# Shaping a nanobody against a Brevundimonas DUF6916 protein

The target was a DUF6916 domain-containing protein from an unclassified Brevundimonas, possibly a single domain of it: MSVESPPMLLQAYHFTPFAGRQWLVDTQPKAITIQLDEVENLRGGMPGGRDPFVLIFSTPWDTLLVEGHYLMRPGQDAEAVSIHLIPTQTAPGPRRKYHAVFN

The starting binder was a nanobody (VHH): EVQLVESGGGLVQAGGFLRLSCELRGSIDDGGYMAWFRQAPGKEREFVAGMFFKITYAEFVKGRFTISRDNAKSTVYLQMSSLKPEDTAIYFCARSKDGSPKKKAEDYDYWGRGTQVTVSS

Computed backbone of the complex, before any changes:
Amino acid sequence: MSVESPPMLLQAYHFTPFAGRQWLVDTQPKAITIQLDEVENLRGGMPGGRDPFVLIFSTPWDTLLVEGHYLMRPGQDAEAVSIHLIPTQTAPGPRRKYHAVFN
Amino acid sequence: EVQLVESGGGLVQAGGFLRLSCELRGSIDDGGYMAWFRQAPGKEREFVAGMFFKITYAEFVKGRFTISRDNAKSTVYLQMSSLKPEDTAIYFCARSKDGSPKKKAEDYDYWGRGTQVTVSS
Repeated sequence: MSVESPPMLLQAYHFTPFAGRQWLVDTQPKAITIQLDEVENLRGGMPGGRDPFVLIFSTPWDTLLVEGHYLMRPGQDAEAVSIHLIPTQTAPGPRRKYHAVFN
Repeated sequence: EVQLVESGGGLVQAGGFLRLSCELRGSIDDGGYMAWFRQAPGKEREFVAGMFFKITYAEFVKGRFTISRDNAKSTVYLQMSSLKPEDTAIYFCARSKDGSPKKKAEDYDYWGRGTQVTVSS
């Protein structure tokens, strides 16, 4: 039996290896595919705290995720992580965009 | 090309402690899932600890070992305490390309050469 420790504080480096790759979102009844377009580092942040960053995801236009917390994985067998997605599709374009903010 | 270089092994008395290091060389952005395995003489390699989004320990660890990472140095550590003679083994660092937690040695893509840990009674 393996013992799982508390979740680590998520950092930008957890995601940069998967930029430009497709992720799975554990939606019902069937998982959907979402793309991690960019990991954007932000300026600021508190001393001793996390360096802030934003993940930018996108889906095909015919796929819409409402704001919420989703279990997402960078591959079929990969470990899942809970990510708060916020739609930002107000700009015209071929894909719907979503941000996940880590401050 | 990714290379893994272990260090920090040695001879220690039972109840002692060691800190093993695994330096990732040859790739700046290739973090992936990182794990420690060990192999005692005549035994198969067995999972000790691994990390990516979450940290996982084998049951035999029972709180005695801590895995951690220093991204500035591209290094993963295994801090070992309360060492027992049965912890004697070659300790290996391993990496999976896809960020998936893997418990079987055959599922890892890259391996270091290992560092010997010997615990005397």

The site comprised the target's N-terminal stretch from Met1 to Leu10, a partly helical region from Tyr13 to Phe18, strand residues Arg21 and Trp23, and the segment from Pro74 to Val81. Numbering is sequential along each chain, not an antibody scheme. All structures and binding outcomes here were computed, and none was measured. Every change was made to the binder's working design, the best so far. Initially this was the starting nanobody, which could not be placed reliably on the target.

## Candidate 1

Changing aspartate 29 to asparagine and phenylalanine 53 to histidine probably impaired binding, by prediction. Neither design had a trustworthy pose, so contacts could not explain the difference. The starting design was kept.

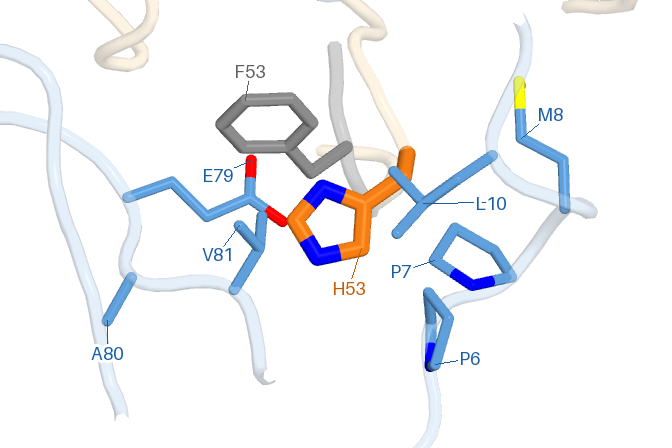
Phenylalanine 53 to histidine near target Met8, Leu10 and Val81, with the old side chain gray, the new orange and the target blue. Here and below, any dashes link polar atoms that lie close in one sampled model; some don't hold up in repeat predictions, and the text doesn't count them.

## Candidate 2

With phenylalanine 52 to leucine and proline 101 to threonine, the binder was predicted to bind far better than the working design. A credible pose emerged, with Leu52 in CDR2 against target Phe18 and Thr101 in CDR3 against target Glu79. A smaller hydrophobic residue and a freer backbone may have let these loops settle. Both changes were carried forward.

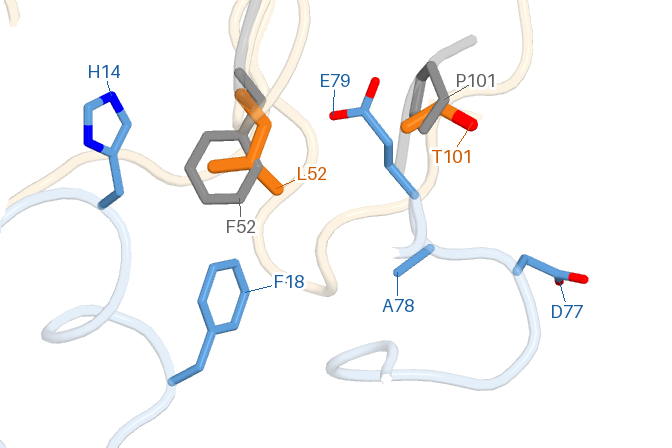
Phenylalanine 52 to leucine and proline 101 to threonine, with target Phe18 and Glu79.

## Candidate 3

The variant with phenylalanine 53 to tyrosine and alanine 58 to tyrosine may well have bound far less tightly, according to the model. The pose became uncertain. Phe53 had nestled among target Leu10, His14, Phe15, Pro74, Glu79 and Val81, a largely nonpolar pocket where a hydroxyl might be unwelcome. Ala58 had only grazed target Met1. Neither change was kept.

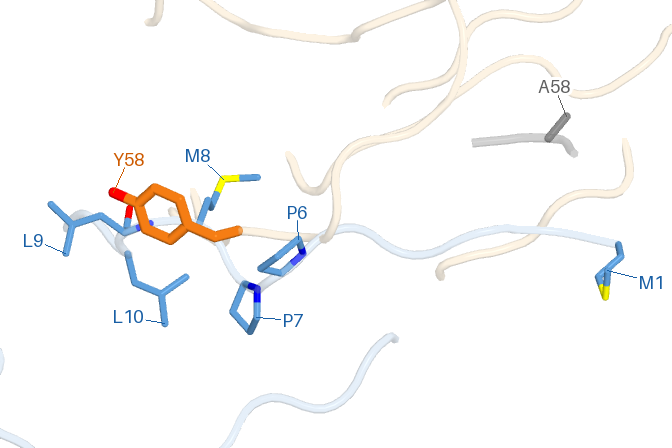
Alanine 58 to tyrosine, overlaid on the earlier pose, with target Met1 and Pro6 to Leu10.

## Candidate 4

Aspartate 98 to methionine with threonine 101 to glutamate likely disfavored complex formation in the model. Position 98 stayed peripheral. Glu101 hydrogen-bonded to target Ser2 instead of resting on target Glu79, perhaps repelled by its charge. Binder Gly99 and Ser100 gained hydrogen bonds, but Lys102 lost its salt bridge to target Asp77. The candidate was dropped.

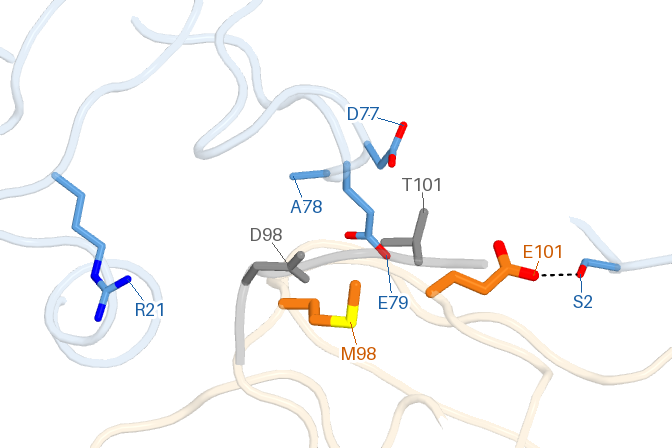
Threonine 101 to glutamate and aspartate 98 to methionine, with target Ser2, Asp77 and Glu79.

## Candidate 5

Tyrosine 57 to leucine with glutamate 59 to leucine probably improved predicted binding. These CDR2 positions kept their backbone hydrogen bonds to target Val3 and Met1, respectively, and leucine plausibly suited the nonpolar Met1 side chain. Nearby, binder Lys54 gained a salt bridge to target Glu4, Thr56 leaned on that same residue, and Ile55 hydrogen-bonded to target Ser5. This became the working design.

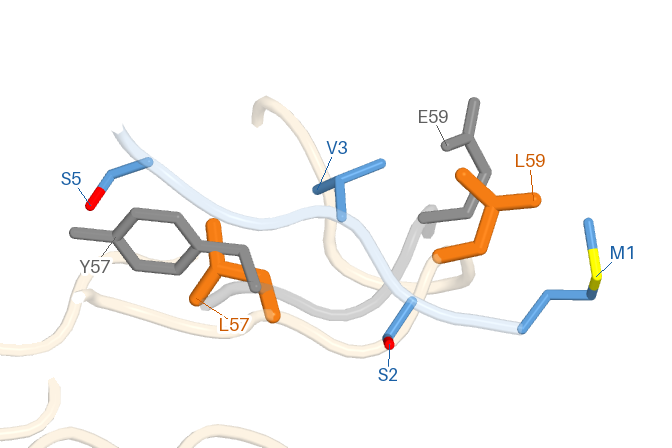
Glutamate 59 to leucine and tyrosine 57 to leucine, beside target Met1 and Val3.

## Candidate 6

With lysine 54 to arginine, lysine 97 to valine, lysine 102 to asparagine and tyrosine 108 to leucine, the binder was expected to bind better than the working design. Arg54 traded the salt bridge with target Glu4 for a hydrogen bond to the target's Ser5 backbone, still lying against Pro7 and Glu79. The Val97 backbone bonded to target Arg21, perhaps helped by removing a nearby positive charge.

Asn102 gave up the salt bridge to target Asp77, and position 108 stayed out of steady contact. Binder Phe53 now reached target Trp23. No single change could be credited, and all four were carried forward.

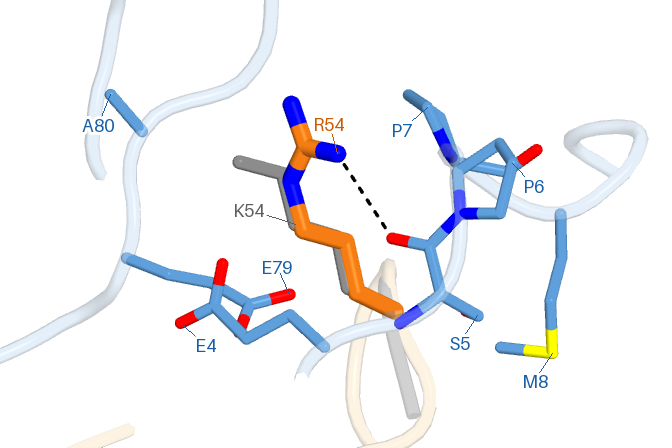
Lysine 54 to arginine, with target Glu4, Ser5, Pro7 and Glu79.

## Candidate 7

The variant with leucine 52 to proline and alanine 58 to serine may well have bound much more weakly, by prediction. It had no dependable pose. Leu52 had touched target Phe18 and Glu79, and proline may have distorted the backbone beside binder Phe53. Ala58 had been marginal. Both changes were discarded.

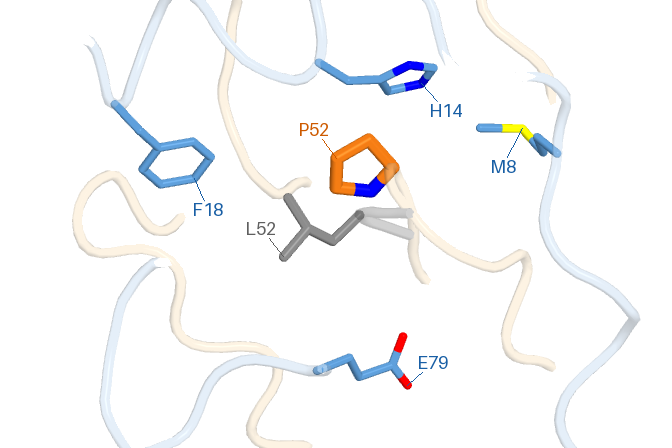
Leucine 52 to proline, with target His14, Phe18 and Glu79.

## Candidate 8

Glycine 32 to proline with glycine 99 to serine likely disfavored the modelled complex strongly. Pro32 in CDR1 pressed against target Pro17 and Phe18, and Ser99 hydrogen-bonded to the target's Pro74 backbone. However, binder Asp29 left target Pro17 and Thr101 left target Glu79. The loops may have needed glycine's flexibility, and the glycines stayed.

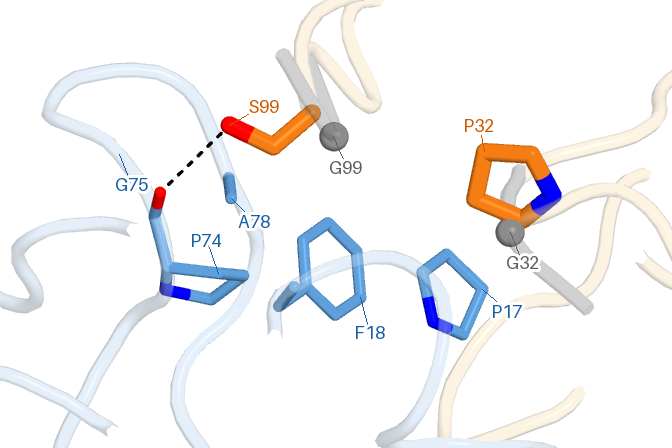
Glycine 99 to serine and glycine 32 to proline, with target Pro17, Phe18 and Pro74.

## Candidate 9

Arginine 54 to tyrosine with aspartate 98 to glutamate probably impaired predicted binding severely. The binder could no longer be placed with confidence. A rigid ring may have been a poor substitute for arginine's flexible reach along target Ser5, Pro7 and Glu79. Asp98 had made only glancing contacts. The candidate was set aside.

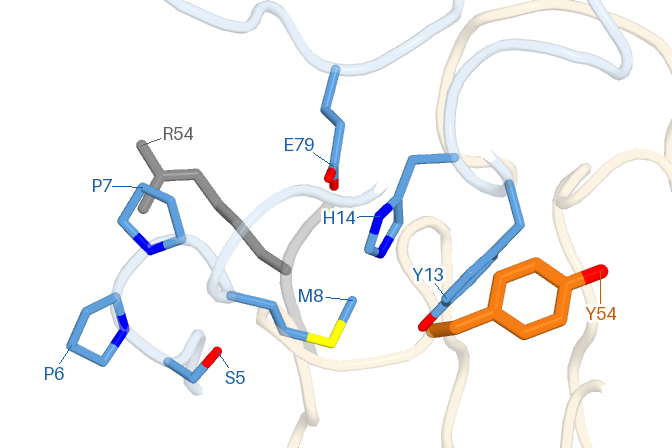
Arginine 54 to tyrosine, overlaid on the earlier pose, with target Ser5, Pro7 and Glu79.

## Candidate 10

With phenylalanine 53 to leucine, leucine 57 to tyrosine, glycine 99 to asparagine and threonine 101 to lysine, computed binding was far worse than the working design's. No reliable pose remained. Leucine may have underfilled the pocket, but Thr101, which had hydrogen-bonded to target Asp77 and Glu79, was also gone, so the cause was unclear. Nothing was retained.

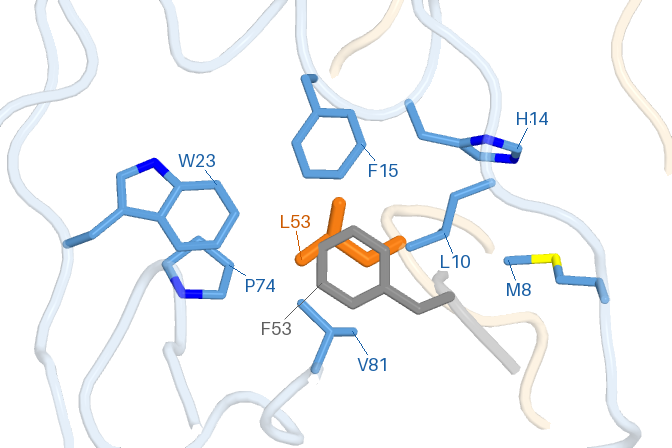
Phenylalanine 53 to leucine, among target Leu10, Phe15, Trp23 and Val81.

## Candidate 11

The variant with glycine 31 to aspartate and valine 97 to lysine may well have bound less tightly in the model. Asp31 only brushed target Pro17, which binder Asp29 no longer lay against. Lys97 lost the backbone hydrogen bond to target Arg21, consistent with repulsion between positive charges. The working design stood.

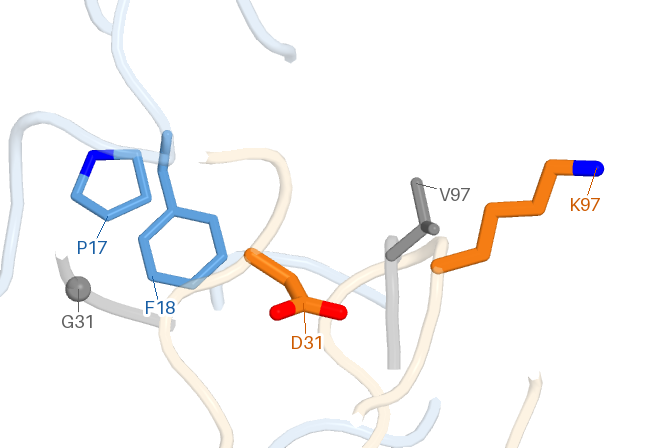
Glycine 31 to aspartate and valine 97 to lysine, with the old binder overlaid on the new pose near target Pro17 and Phe18.

## Candidate 12

Leucine 57 to serine with glycine 99 to leucine likely disfavored complex formation greatly, by prediction. The pose was unresolved. Serine may have supported the backbone pairing with target Val3 less well, while leucine may have crowded target Phe18 and Ala78. Neither was adopted.

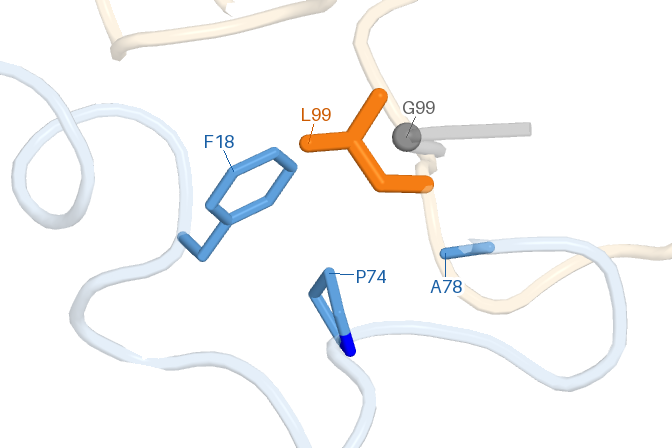
Glycine 99 to leucine, overlaid on the earlier pose, with target Phe18, Pro74 and Ala78.

## Candidate 13

Arginine 54 to asparagine with leucine 57 to tyrosine probably caused a large drop in predicted binding. Asn54 hydrogen-bonded to target Glu79 but, perhaps being too short, no longer reached target Ser5 or Pro7. Tyr57 still paired with target Val3, yet binder Phe53 and Ile55 lost backbone hydrogen bonds to target Met8 and Ser5, respectively. The candidate was dropped.

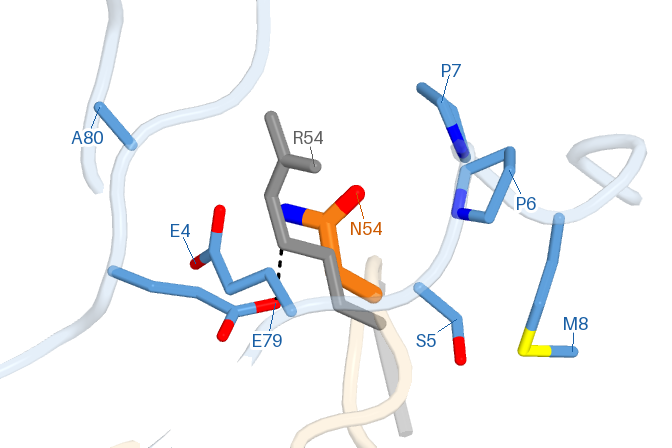
Arginine 54 to asparagine, with target Ser5, Pro7 and Glu79.

## Candidate 14

With leucine 52 to glutamine and leucine 59 to serine, the binder was predicted to bind far worse than the working design. Gln52 kept target Phe18 but lost Glu79, while Ser59 added a hydrogen bond to target Met1. Binder Phe53, Ile55 and Lys62 lost packing against target Trp23, Met8 and Val3, respectively, suggesting that the polar replacements loosened the fit. Both leucines stayed.

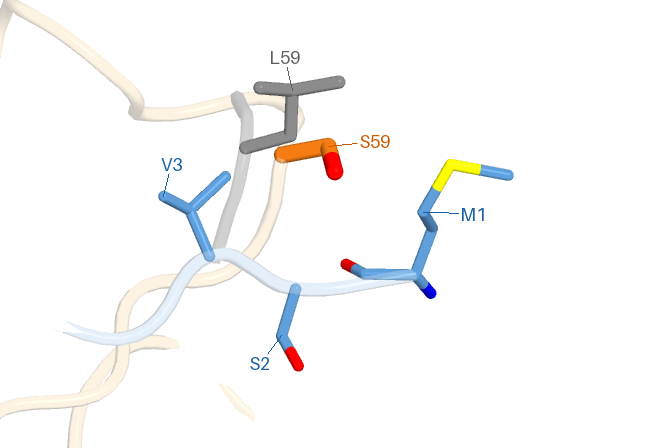
Leucine 59 to serine, beside target Met1, Ser2 and Val3.

## Candidate 15

The variant with threonine 56 to glutamate and valine 97 to isoleucine may well have bound more weakly, as modelled. Glu56 hydrogen-bonded to target Ser2 but sat close to the like charge of target Glu4, a plausible penalty. Ile97 preserved the bond to target Arg21, while binder Ile55 and Thr101 lost packing contacts. The changes were not kept.

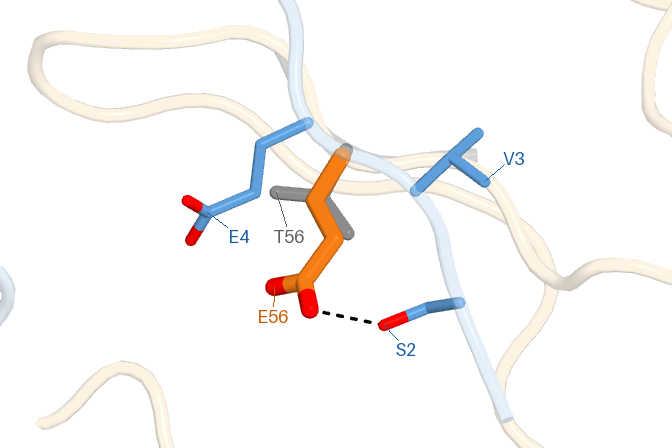
Threonine 56 to glutamate, beside target Ser2 and Glu4.

## Candidate 16

Aspartate 29 to histidine with arginine 54 to asparagine likely disfavored the computed complex heavily. No convincing pose was found. Asp29 had rested on target Pro17, and a second setback with Asn54 suggested, without proving, that length mattered there. The working design was unchanged.

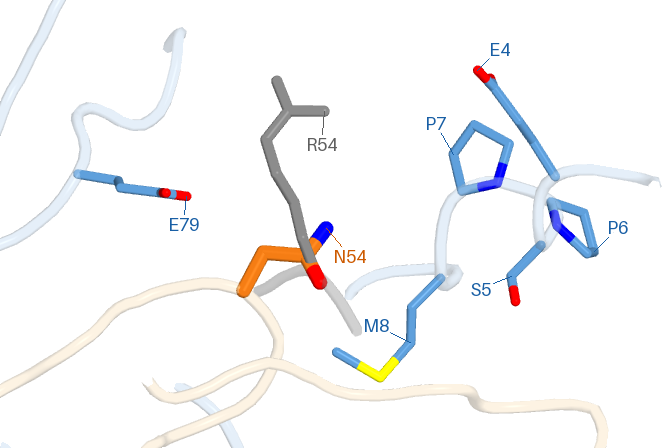
Arginine 54 to asparagine, with target Glu4 to Met8 and Glu79.

## Candidate 17

Aspartate 29 to glutamate, phenylalanine 53 to valine, leucine 57 to valine and serine 100 to arginine together probably impaired predicted binding sharply. Val53 kept its backbone bonds but missed target Phe15, Trp23 and Pro74, apparently leaving the pocket partly empty. Val57 still paired with target Val3. Glu29 added contact with target Thr16, Arg100 met target Asp77, and Arg54 formed a salt bridge with target Glu79, but Leu52 lost its packing. All four changes were rejected.

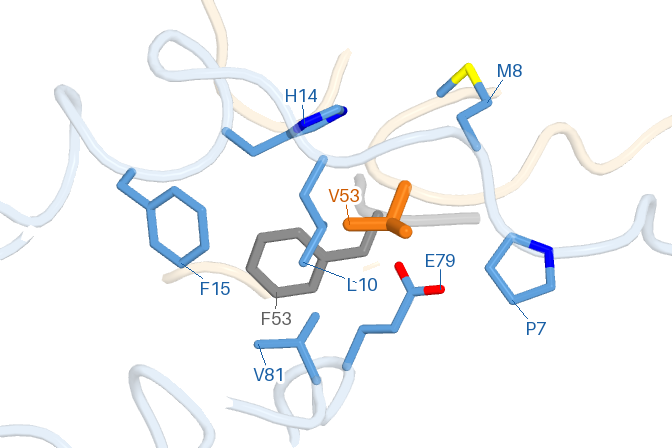
Phenylalanine 53 to valine, among target Leu10, His14, Phe15 and Val81.

## Candidate 18

With isoleucine 55 to tyrosine and glycine 99 to isoleucine, expected binding was far worse than the working design's. The placement became doubtful. Ile55 had paired with target Ser5 and lain against target Met8, and added bulk at either position may not have fitted. Neither change was kept.

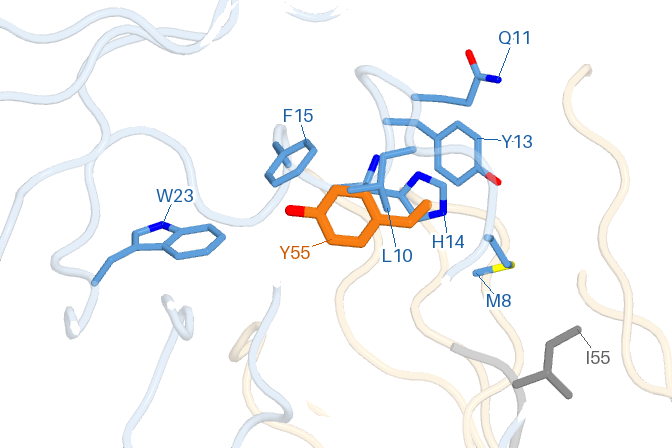
Isoleucine 55 to tyrosine, overlaid on the earlier pose, with target Met8, Leu10 and His14.

## Candidate 19

The variant with phenylalanine 53 to tyrosine and glycine 99 to serine may well have bound far less tightly, by prediction. It lacked a credible pose. Each change had featured in an earlier setback, and a buried hydroxyl or a stiffer CDR3 could have been responsible. Both were discarded.

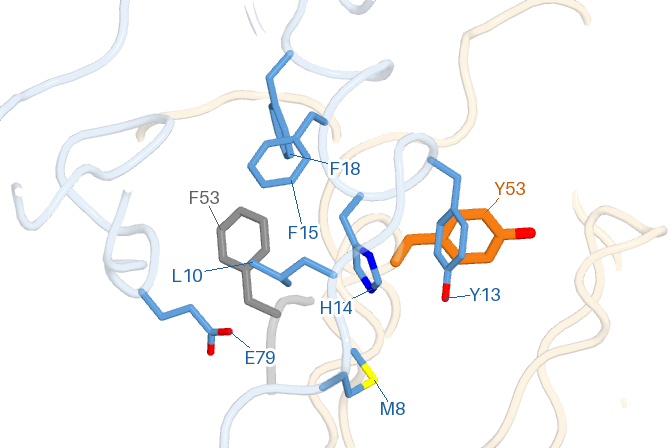
Phenylalanine 53 to tyrosine, overlaid on the earlier pose, with target Leu10, His14 and Phe15.

## The resulting design

The best design was candidate 6, which included the changes from candidates 2 and 5. It had a confidently modelled interface and was predicted to bind far better than the start.

Its sequence was: EVQLVESGGGLVQAGGFLRLSCELRGSIDDGGYMAWFRQAPGKEREFVAGMLFRITLALFVKGRFTISRDNAKSTVYLQMSSLKPEDTAIYFCARSVDGSTNKKAEDLDYWGRGTQVTVSS

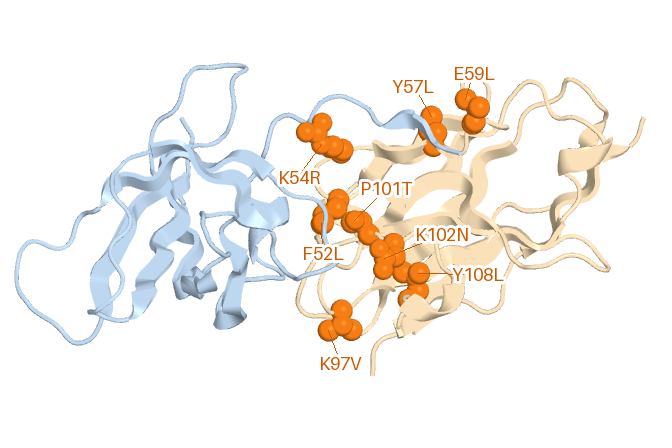
The whole final complex, with the target pale blue, the binder pale orange and side chains that differ from the start as orange spheres.

## What this target wants

The predictions favored a CDR2 that ran along the target's N-terminus, with the backbones of binder positions 53, 55, 57 and 59 pairing with target Met8, Ser5, Val3 and Met1. Phenylalanine at 53 filled the pocket around target Leu10, Phe15, Trp23 and Val81. Around it, the preferred side chains were leucine at 52, 57 and 59, isoleucine at 55, and a long, basic arginine at 54.

In CDR3, the models favored valine at 97 by target Arg21, glycine at 99, and threonine at 101 against target Asp77 and Glu79. Binder Asp29 on target Pro17, and framework Arg69 and Asn71 on target Tyr13, added contacts.

The predictions argued against smaller or more polar residues at 53, any side chain at 99, polar replacements for the CDR2 leucines, and like charges near target Glu4, Arg21 or Glu79. Extra hydrogen bonds did not appear to compensate for lost packing. Because changes always came in groups, these preferences for individual positions remain inferences.